Fitting a nanobody to a LAGLIDADG homing endonuclease domain

The surface this nanobody covers combines helices and loops, with hydrophobic side chains lying among positively charged ones. It belongs to a homing endonuclease LAGLIDADG domain-containing protein from the Microgenomates group.

Target sequence: MGSSRRVNPTALAYIAGFLDGDGCIKARLDKQPNNKFGWRTRIAVSFTQHTRNRHVLDWIYSQLRNGSIADYPSKNLSEYVITDSKFVERLLKGLKLYVVNKFKQLDLALQLLILKDRFKNKDSFNKGLELALQIRGLNHYHKKHFSSNPVTTDMEGTR

Starting nanobody: QVQLQESGGGLVQAGGSLRLSCAASGFLVSNALVGWYRQAPGKEREFVAAIRVIGLTDYADSVKGRFTISRDNAKNTVYLQMNSLKPEDTAVYYCAAEIDRWLDVDEYWGQGTQVTVSS

This is the structural model for those sequences.
Amino acid sequence: MGSSRRVNPTALAYIAGFLDGDGCIKARLDKQPNNKFGWRTRIAVSFTQHTRNRHVLDWIYSQLRNGSIADYPSKNLSEYVITDSKFVERLLKGLKLYVVNKFKQLDLALQLLILKDRFKNKDSFNKGLELALQIRGLNHYHKKHFSSNPVTTDMEGTR
Amino acid sequence: QVQLQESGGGLVQAGGSLRLSCAASGFLVSNALVGWYRQAPGKEREFVAAIRVIGLTDYADSVKGRFTISRDNAKNTVYLQMNSLKPEDTAVYYCAAEIDRWLDVDEYWGQGTQVTVSS
């Protein structure tokens, strides 16, 4: 229903490979004082590239037609971010079939997104918070162990 | 129409083995995420094993090392080899498939097959 963006399975598989390498499934915890529980949990999907390779992000956007791309010239970085919860849920359900590296984060994110009453029901809120913290922990582990930052590997003495 | 037909359930003594089959029609198992789930009486349905489109397999901790999921693309069938069965493996086992329909993933379930492990 609504504007369903159709994505060729081959393109979706390629995007999943990109998510595994240069993407992130972000769990956001936004303070919301007027919310029943004071917090709102959200899922976003992002892809990053050096700005000289922004055309890769432009291509991914041309396939998905959702989200926005921002440039950060001082960091030579471009970032494509998708935040619409309905589209993120559709996208992750599709990417689940193809991802290799980020399957666990993706599965946890879907479990959070299907908790539609997490802003009203205490048990669902607590489950959603637990899921969000698990995703954040997994993202930290990946960043720590699989980061392209060579300084963190000096203990091995390799270049 | 998409259909999933499980077979191979039954009664087996603890320590024994069974092989479940999920014969698929209306789609290619090589183009879907196909998995096994189980539900014991009074308990929530739980994940057992899955094989992804790219061929990677995933297992619940409770079955790792005892169960093996596999796929035969020529027969369009997914199998669950269950070894070293325990009474706590007793459940109805369901085959399920997630099929990419151009970003609209559809989920389909079989009718289930009973596995009973006697002590």
């Amino acid at each position: 229903m609504g504007s369903s963006r159709r994505v060729n399975p081959t393109a979706l598989a390629y995007i999943a490979g990109f998510l595994d390498g240069d993407g992130c499934i972000k769990a956001r915890l936004d303070k919301q004082p007027n919310n029943k529980f004071g917090w709102r949990t959200r899922i976003a999907v992002s892809f990053t590239q050096h700005t000289r390779n922004r055309h890769v992000l432009d291509w991914i956007y041309s396939q998905l037609r959702n989200g926005s791309i921002a440039d950060y010239p001082s960091k030579n970085l471009s970032e494509y971010v998708i935040t619409d919860s309905k589209f993120v849920e559709r996208l992750l359900k599709g990417l689940k079939l193809y991802v290799v590296n980020k399957f666990k984060q993706l599965d946890l994110a879907l479990q959070l997104l299907i908790l539609k009453d997490r802003f009203k029901n205490k048990d669902s809120f607590n489950k959603g918070l637990e899921l969000a913290l698990q995703i954040r922990g997994l993202n930290h582990y990946h960043k720590k162990h699989f980061s392209s930052n060579p300084v963190t590997t000096d203990m091995e003495g390799t270049r | 129409q998409v259909q999933l037909q499980e077979s191979g359930g039954g009664l087996v003594q603890a320590g024994g083995s069974l092989r479940l089959s999920c014969a698929a029609s209306g789609f290619l198992v090589s183009n879907a995420l196909v998995g096994w789930y189980r539900q014991a009486p009074g308990k929530e349905r739980e994940f057992v094993a899955a094989i992804r489109v790219i061929g990677l397999t995933d297992y619940a901790d409770s079955v790792k090392g005892r169960f093996t999921i596999s796929r035969d693309n020529a027969k369009n069938t997914v199998y669950l080899q269950m070894n070293s069965l325990k009474p706590e493996d007793t459940a109805v086992y369901y085959c399920a498939a997630e099929i990419d329909r151009w970003l609209d993933v559809d989920e389909y379930w079989g009718q289930g097959t009973q596995v009973t492990v006697s002590s």

None of these binders has been made or tested, so structures and outcomes alike are computed predictions. Numbering runs sequentially along each chain and follows no antibody scheme. Every change is in the binder, whose three binding loops are CDR1, CDR2 and CDR3, and each candidate is built from the best design so far and compared with it.

1. The first candidate changes L to N at position 56 in CDR2, and D to F at 100 and W to Y at 102 in CDR3. Binder L56 rests on target V100, D100 hydrogen-bonds to target Y98, and W102 lies along target R6 through P9. Do these changes give better predicted affinity? No, far poorer, and the starting design stays. No reliable bound structure emerges, so the loss cannot be traced to one change.

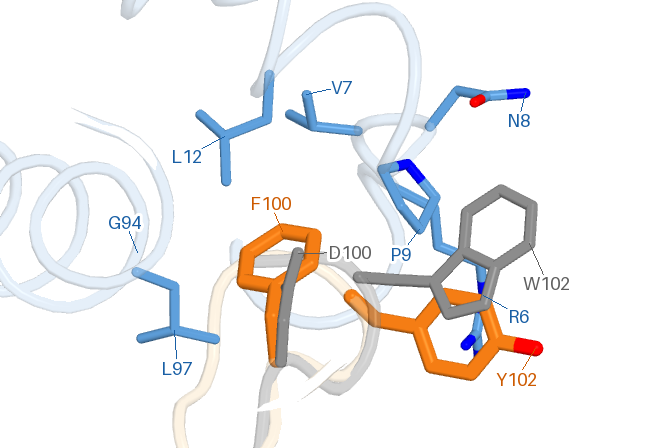
D to F at 100 and W to Y at 102 near target R6 through P9 and L97, with old side chains gray, new ones orange and target residues blue. Throughout, dashed lines are the polar contacts of just the one model drawn; the description keeps to bonds found in a majority of the models.

2. Binder I99, in CDR3, only grazes target L97. Suppose we change I to W at position 99: is binding predicted to drop? Yes, steeply, and I99 stays. The candidate cannot be placed on the target with confidence. Perhaps the large ring disturbs the shape of the loop.

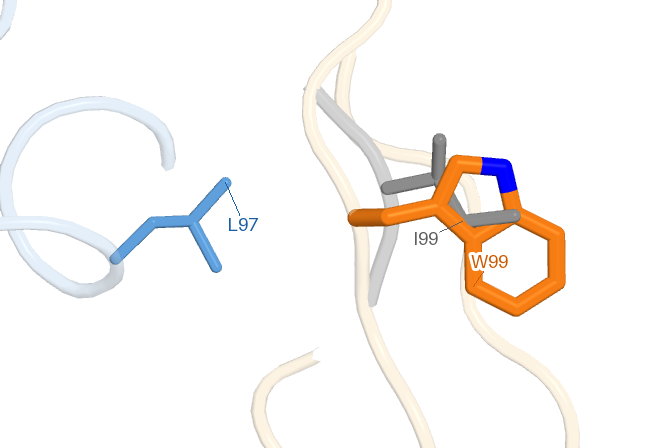
I to W at position 99, beside target L97.

3. If L to N at position 56, the CDR2 residue resting on target V100, were the only difference, would predicted binding remain the same? No, it would increase greatly, making this the best design so far. N56 hydrogen-bonds to the backbone of target V99. Binder R52 gains a hydrogen bond to the backbone of target K96 and contact with target L97, while binder V53 pairs backbone to backbone with that leucine. In this setting, the small amide probably helps CDR2 settle against the target's exposed main chain.

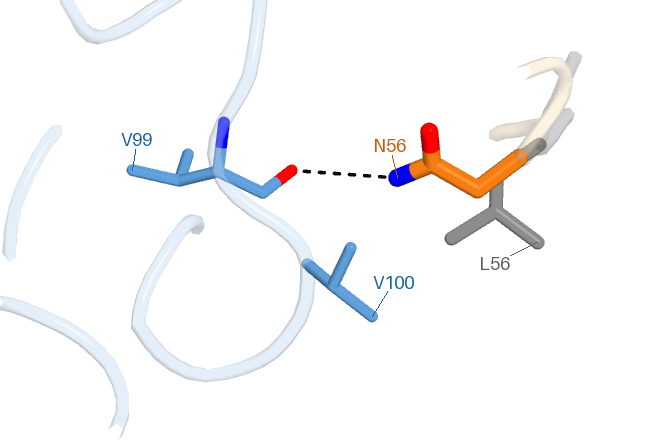
L to N at position 56, beside target V99 and V100.

4. This candidate changes V to N at position 53, D to F at 100 and L to Q at 103. Binder V53 touches target L97 and Y98, D100 bonds to that tyrosine, and L103 nestles among target V7, L12, F87, R90 and L91. Is the modelled affinity better? No, it is much poorer, and the changes are dropped. There is no dependable structure to inspect. Making two hydrophobic contacts polar is plausibly costly, but F100 may also contribute.

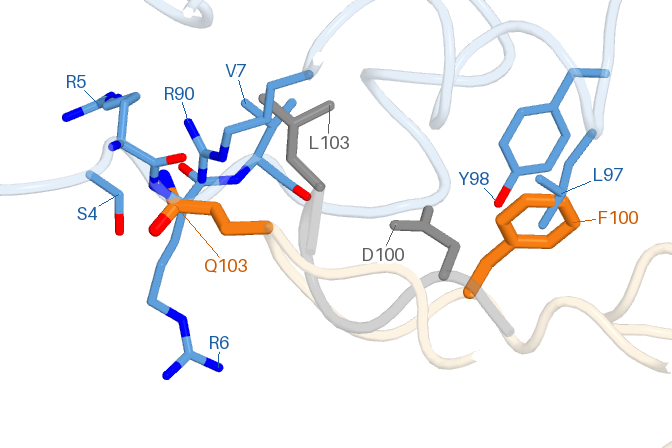
L to Q at 103 and D to F at 100, overlaid on the earlier design's pose near target V7, R90, L97 and Y98.

5. Binder N56 now bonds to the backbone of target V99. Assume we change N to F at position 56: is binding expected to fall? Yes, by a large margin, so N56 stays. The ring contacts target V100 but cannot supply the hydrogen bond. Binder R52 moves its bond from target K96 to V99 and leaves L97, and binder E98 stops packing against target K96. This rearrangement suggests that the ring fits poorly with its present neighbors.

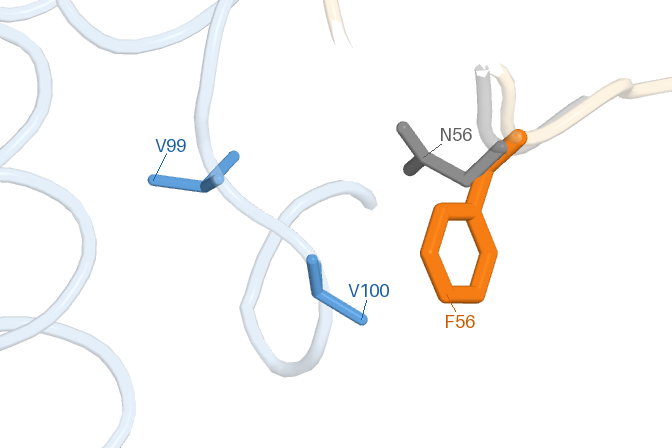
N to F at position 56, beside target V99 and V100.

6. In CDR1, binder L33 leans on target K96 and L97. With L to I at position 33 as the sole change, would predicted binding hold steady? No, it would fall sharply, so L33 is kept. No convincing complex is found. Isoleucine matches leucine in size but branches closer to the backbone, so shape may matter here.

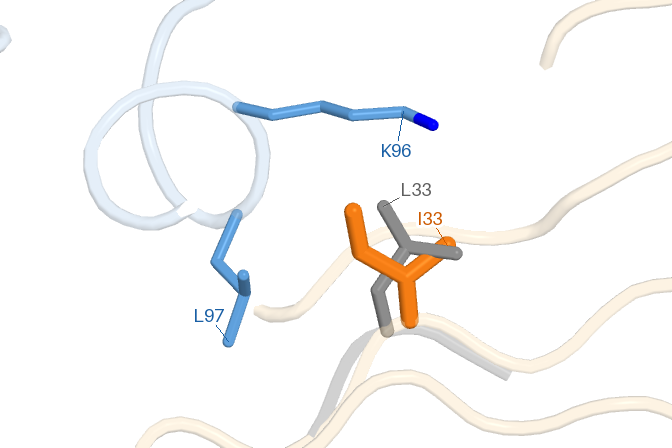
L to I at position 33, beside target K96 and L97.

7. Binder W102 currently touches target R6, N8 and P9. Does changing W to Y at position 102 improve predicted affinity? Yes, and this becomes the best design so far. Y102 keeps those contacts, adds target V7, and forms a backbone-to-backbone hydrogen bond with it. The narrower ring probably lets the two main chains approach. Two changes from the first candidate have now helped separately, which casts suspicion on its F100 without isolating it.

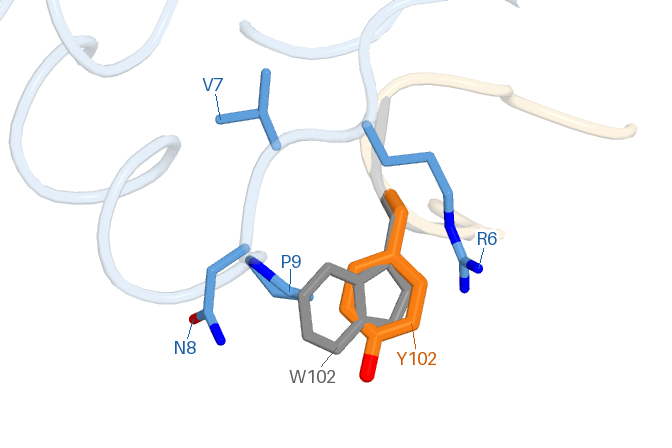
W to Y at position 102, beside target R6, V7, N8 and P9.

8. In CDR2, binder I54 touches target V100, N56 bonds to target V99, and D58 touches target F103. Suppose we change I to T at position 54, N to F at 56 and D to N at 58: is binding predicted to drop? No, it is predicted to rise, and all three are carried forward. T54 meets target Y98, F56 covers target V100 and F103, and N58 stays against target F103, although binder D100 loses its bond to target Y98. Since F56 alone was harmful, its new neighbors may help it reach the target's aromatic ring, but no single change can take the credit.

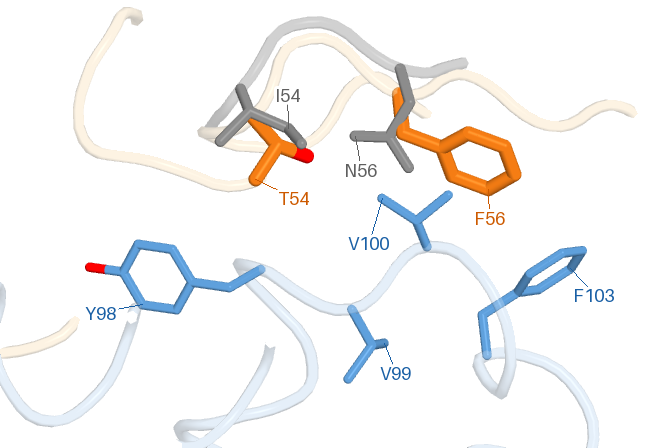
N to F at 56 and I to T at 54, beside target Y98, V99, V100 and F103.

9. In CDR3, binder D100 now just brushes target L12 and L97, R101 has no consistent partner, and Y102 lines target R6 through P9. Would predicted binding stay the same with D to A at position 100, R to K at 101 and Y to D at 102? No, it would decrease greatly, and none is kept. A100 and K101 make only glancing contacts, and D102 retains only target R6. Binder D104 gains a salt bridge to target R90, while binder L103 loses its backbone hydrogen bond to that residue. Losing the ring's broad contact is a likely contributor.

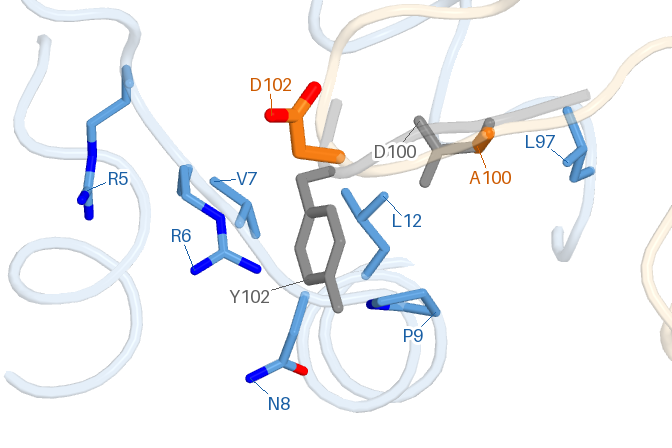
Y to D at 102 and D to A at 100, near target R5 through P9, L12 and L97.

10. Does changing only Y to H at position 102, against that same stretch of target R6 through P9, give better computed affinity? No, poorer, so Y102 stays. H102 still touches target R6, V7 and P9 but misses N8. Histidine may be too small or too polar to cover this stretch, with tyrosine offering a useful size between it and tryptophan.

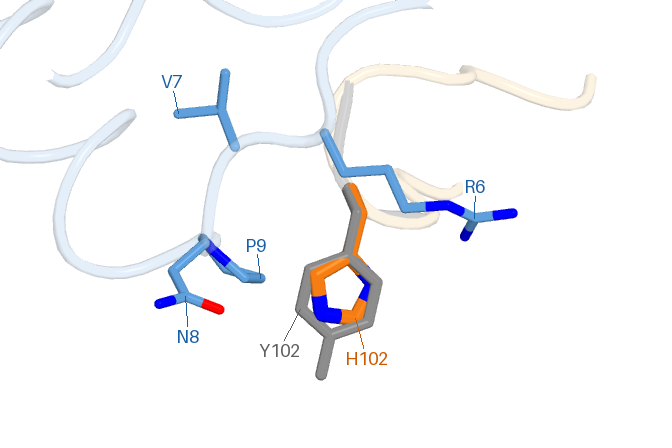
Y to H at position 102, beside target R6, V7, N8 and P9.

11. Binder N31, in CDR1, lightly brushes target L97. If we change N to K at position 31, is binding predicted to weaken? No, it is predicted to stay about level, and the best design so far is unchanged. K31 makes the same faint contact, probably lying too near the edge of the interface for its charge to matter.

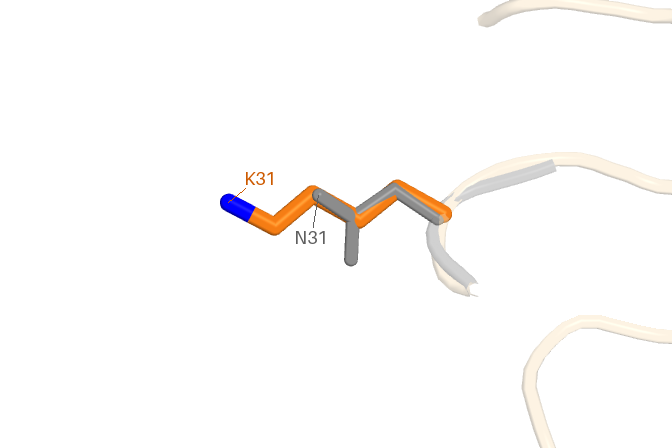
N to K at position 31, with no target residue near enough to draw.

12. Binder E98, in CDR3, lies against target K96 and forms a salt bridge with it. If E to W at position 98 were the only difference, would modelled binding be unchanged? No, it would be far weaker, so E98 remains. W98 gives up the lysine and scarcely reaches target L97. Binder R52 also loses its bond to target K96, and binder F56 and Y102 each lose a contact. New polar contacts elsewhere apparently cannot make up for the charge pair and the packing around it.

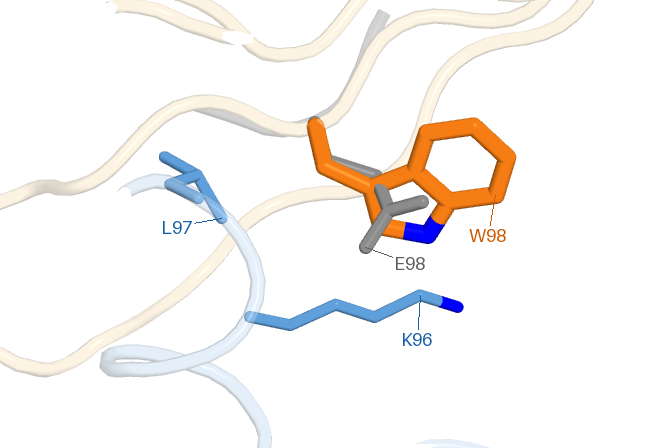
E to W at position 98, beside target K96 and L97.

13. This candidate changes R to V at position 52, Y to W at 102 and L to Q at 103. Binder R52 bonds to the backbone of target K96 and touches L97, Y102 lines target R6 through P9, and L103 fills the hollow around target L12, F87 and L91. Is predicted affinity higher? No, it is far lower, and the candidate is set aside without a trustworthy structure. W102 has already compared poorly with tyrosine, and the other changes plausibly cost a hydrogen bond and hydrophobic packing.

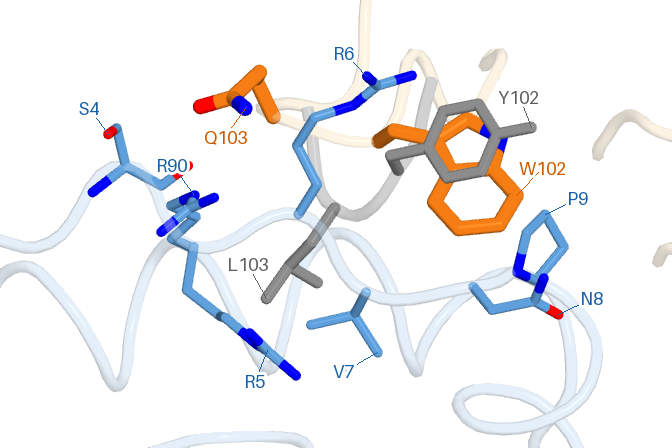
L to Q at 103 and Y to W at 102, overlaid on the earlier design's pose near target S4 through P9 and R90.

14. Binder R52 holds the backbone of target K96, D100 skims target L12 and L97, and Y102 covers target R6 through P9. Assume R to Q at position 52, D to Y at 100 and Y to R at 102: is binding predicted to drop? Yes, greatly, and none is kept. The binder shifts, with Q52 bonding to the backbone of target K96 and V99, and Y100 to that of target V7. However, R102 sits close to the likewise positive target R6, and binder T54 and F56 lose contact with target Y98 and F103, respectively. Repulsion and lost packing may outweigh the new bonds.

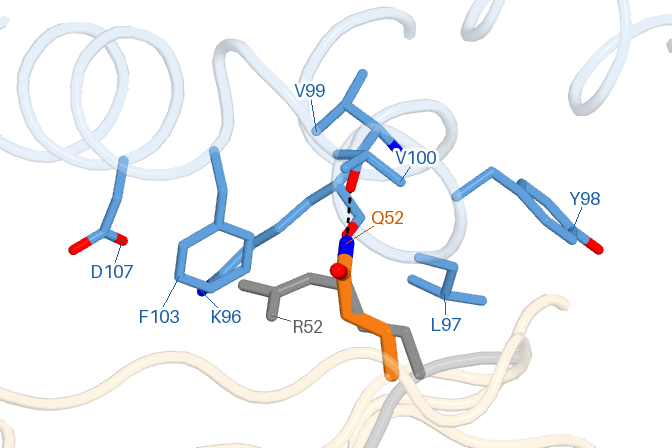
R to Q at position 52, near target K96 through V100 and F103.

15. Along CDR2, binder R52 engages target K96 and L97, V53 meets target L97 and Y98, and F56 covers target V100 and F103. Would predicted binding remain the same with R to W at position 52, V to W at 53 and F to L at 56? No, it would plunge, and the changes are discarded. How this candidate would sit is uncertain, but two adjacent tryptophans may crowd a loop that runs close to the target's backbone.

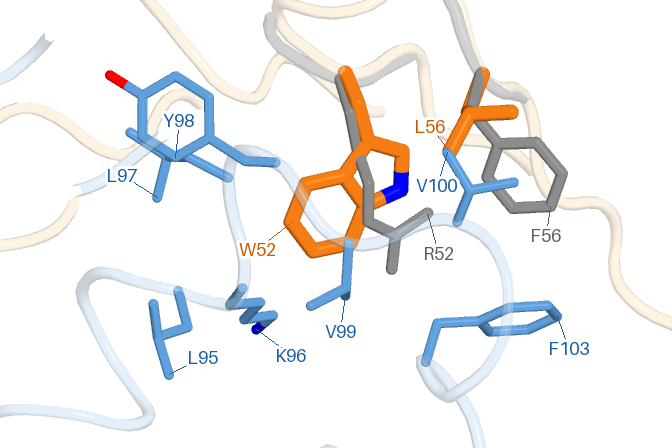
R to W at 52 and F to L at 56, overlaid on the earlier design's pose near target L95 through V100 and F103.

16. Binder L33 rests on target K96 and L97. Does changing L to R at position 33 give better predicted affinity? No, poorer, and L33 stays. R33 keeps both contacts but brings a positive charge close to the lysine. That repulsion probably outweighs the gains elsewhere, which include a salt bridge between binder D104 and target R90.

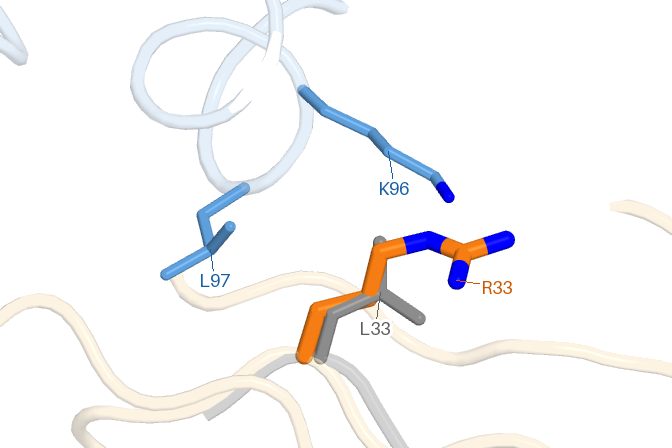
L to R at position 33, beside target K96 and L97.

17. Binder R52 and E98 both hold target K96, while binder L103 sits among target V7, L12, F87, R90 and L91. Suppose we change R to M at position 52, E to L at 98 and L to D at 103: is binding expected to drop? Yes, severely, and nothing is carried forward. No reliable complex is available to separate the effects. Removing both polar links to the lysine and putting a charge in a hydrophobic hollow could each hurt.

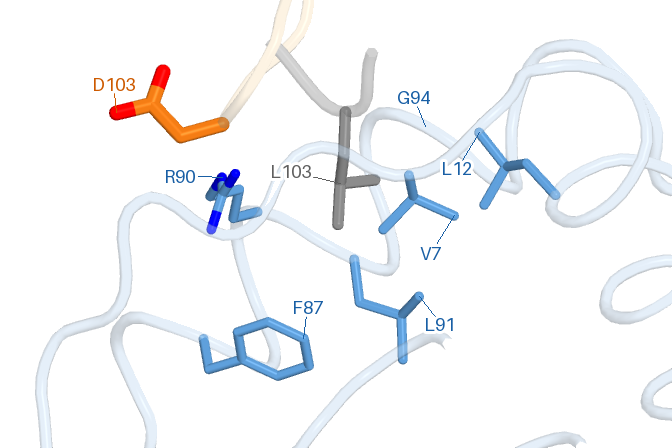
L to D at position 103, overlaid on the earlier design's pose among target V7, L12, F87, R90 and L91.

The best design overall is candidate 8, which is predicted to bind far better than the start. It carries I to T at position 54, L to F at 56, D to N at 58 and W to Y at 102.

Final nanobody: QVQLQESGGGLVQAGGSLRLSCAASGFLVSNALVGWYRQAPGKEREFVAAIRVTGFTNYADSVKGRFTISRDNAKNTVYLQMNSLKPEDTAVYYCAAEIDRYLDVDEYWGQGTQVTVSS

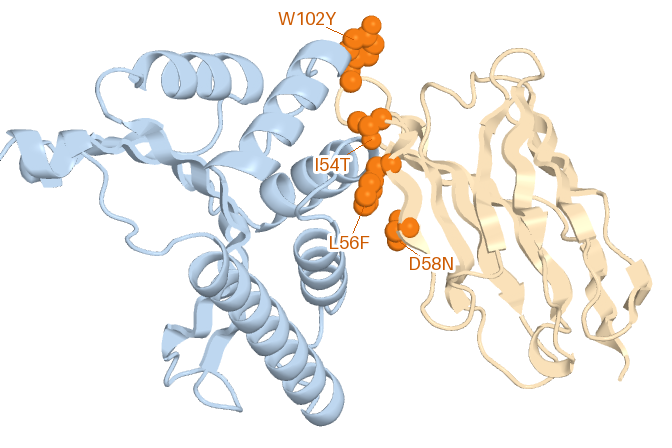
The whole final complex, with the target pale blue, the binder pale orange and side chains that differ from the start as orange spheres.

The predictions favor a binder that surrounds target K96 and L97. That means leucine at binder position 33, an acidic side chain at 98 to pair with the lysine, and R52 and V53 hydrogen-bonding to the target's backbone. In CDR3 they favor tyrosine at 102 along target R6 through P9, ahead of tryptophan or histidine, and leucine at 103 in the neighboring hydrophobic hollow. The case for binder positions 52, 53 and 103 rests on contacts and combined changes, since none is varied alone.

At binder position 56, the predicted preference depends on the neighbors. Asparagine does best of the residues tried beside I54 and D58, whereas phenylalanine together with T54 and N58 does better still, covering target V100 and F103. Binder position 31 tolerates lysine without benefit. The predictions argue against isoleucine or arginine at 33 and tryptophan at 98 or 99, and, less directly, against charge at 102, polar side chains at 103 and bulky rings at 52, 53 or 100.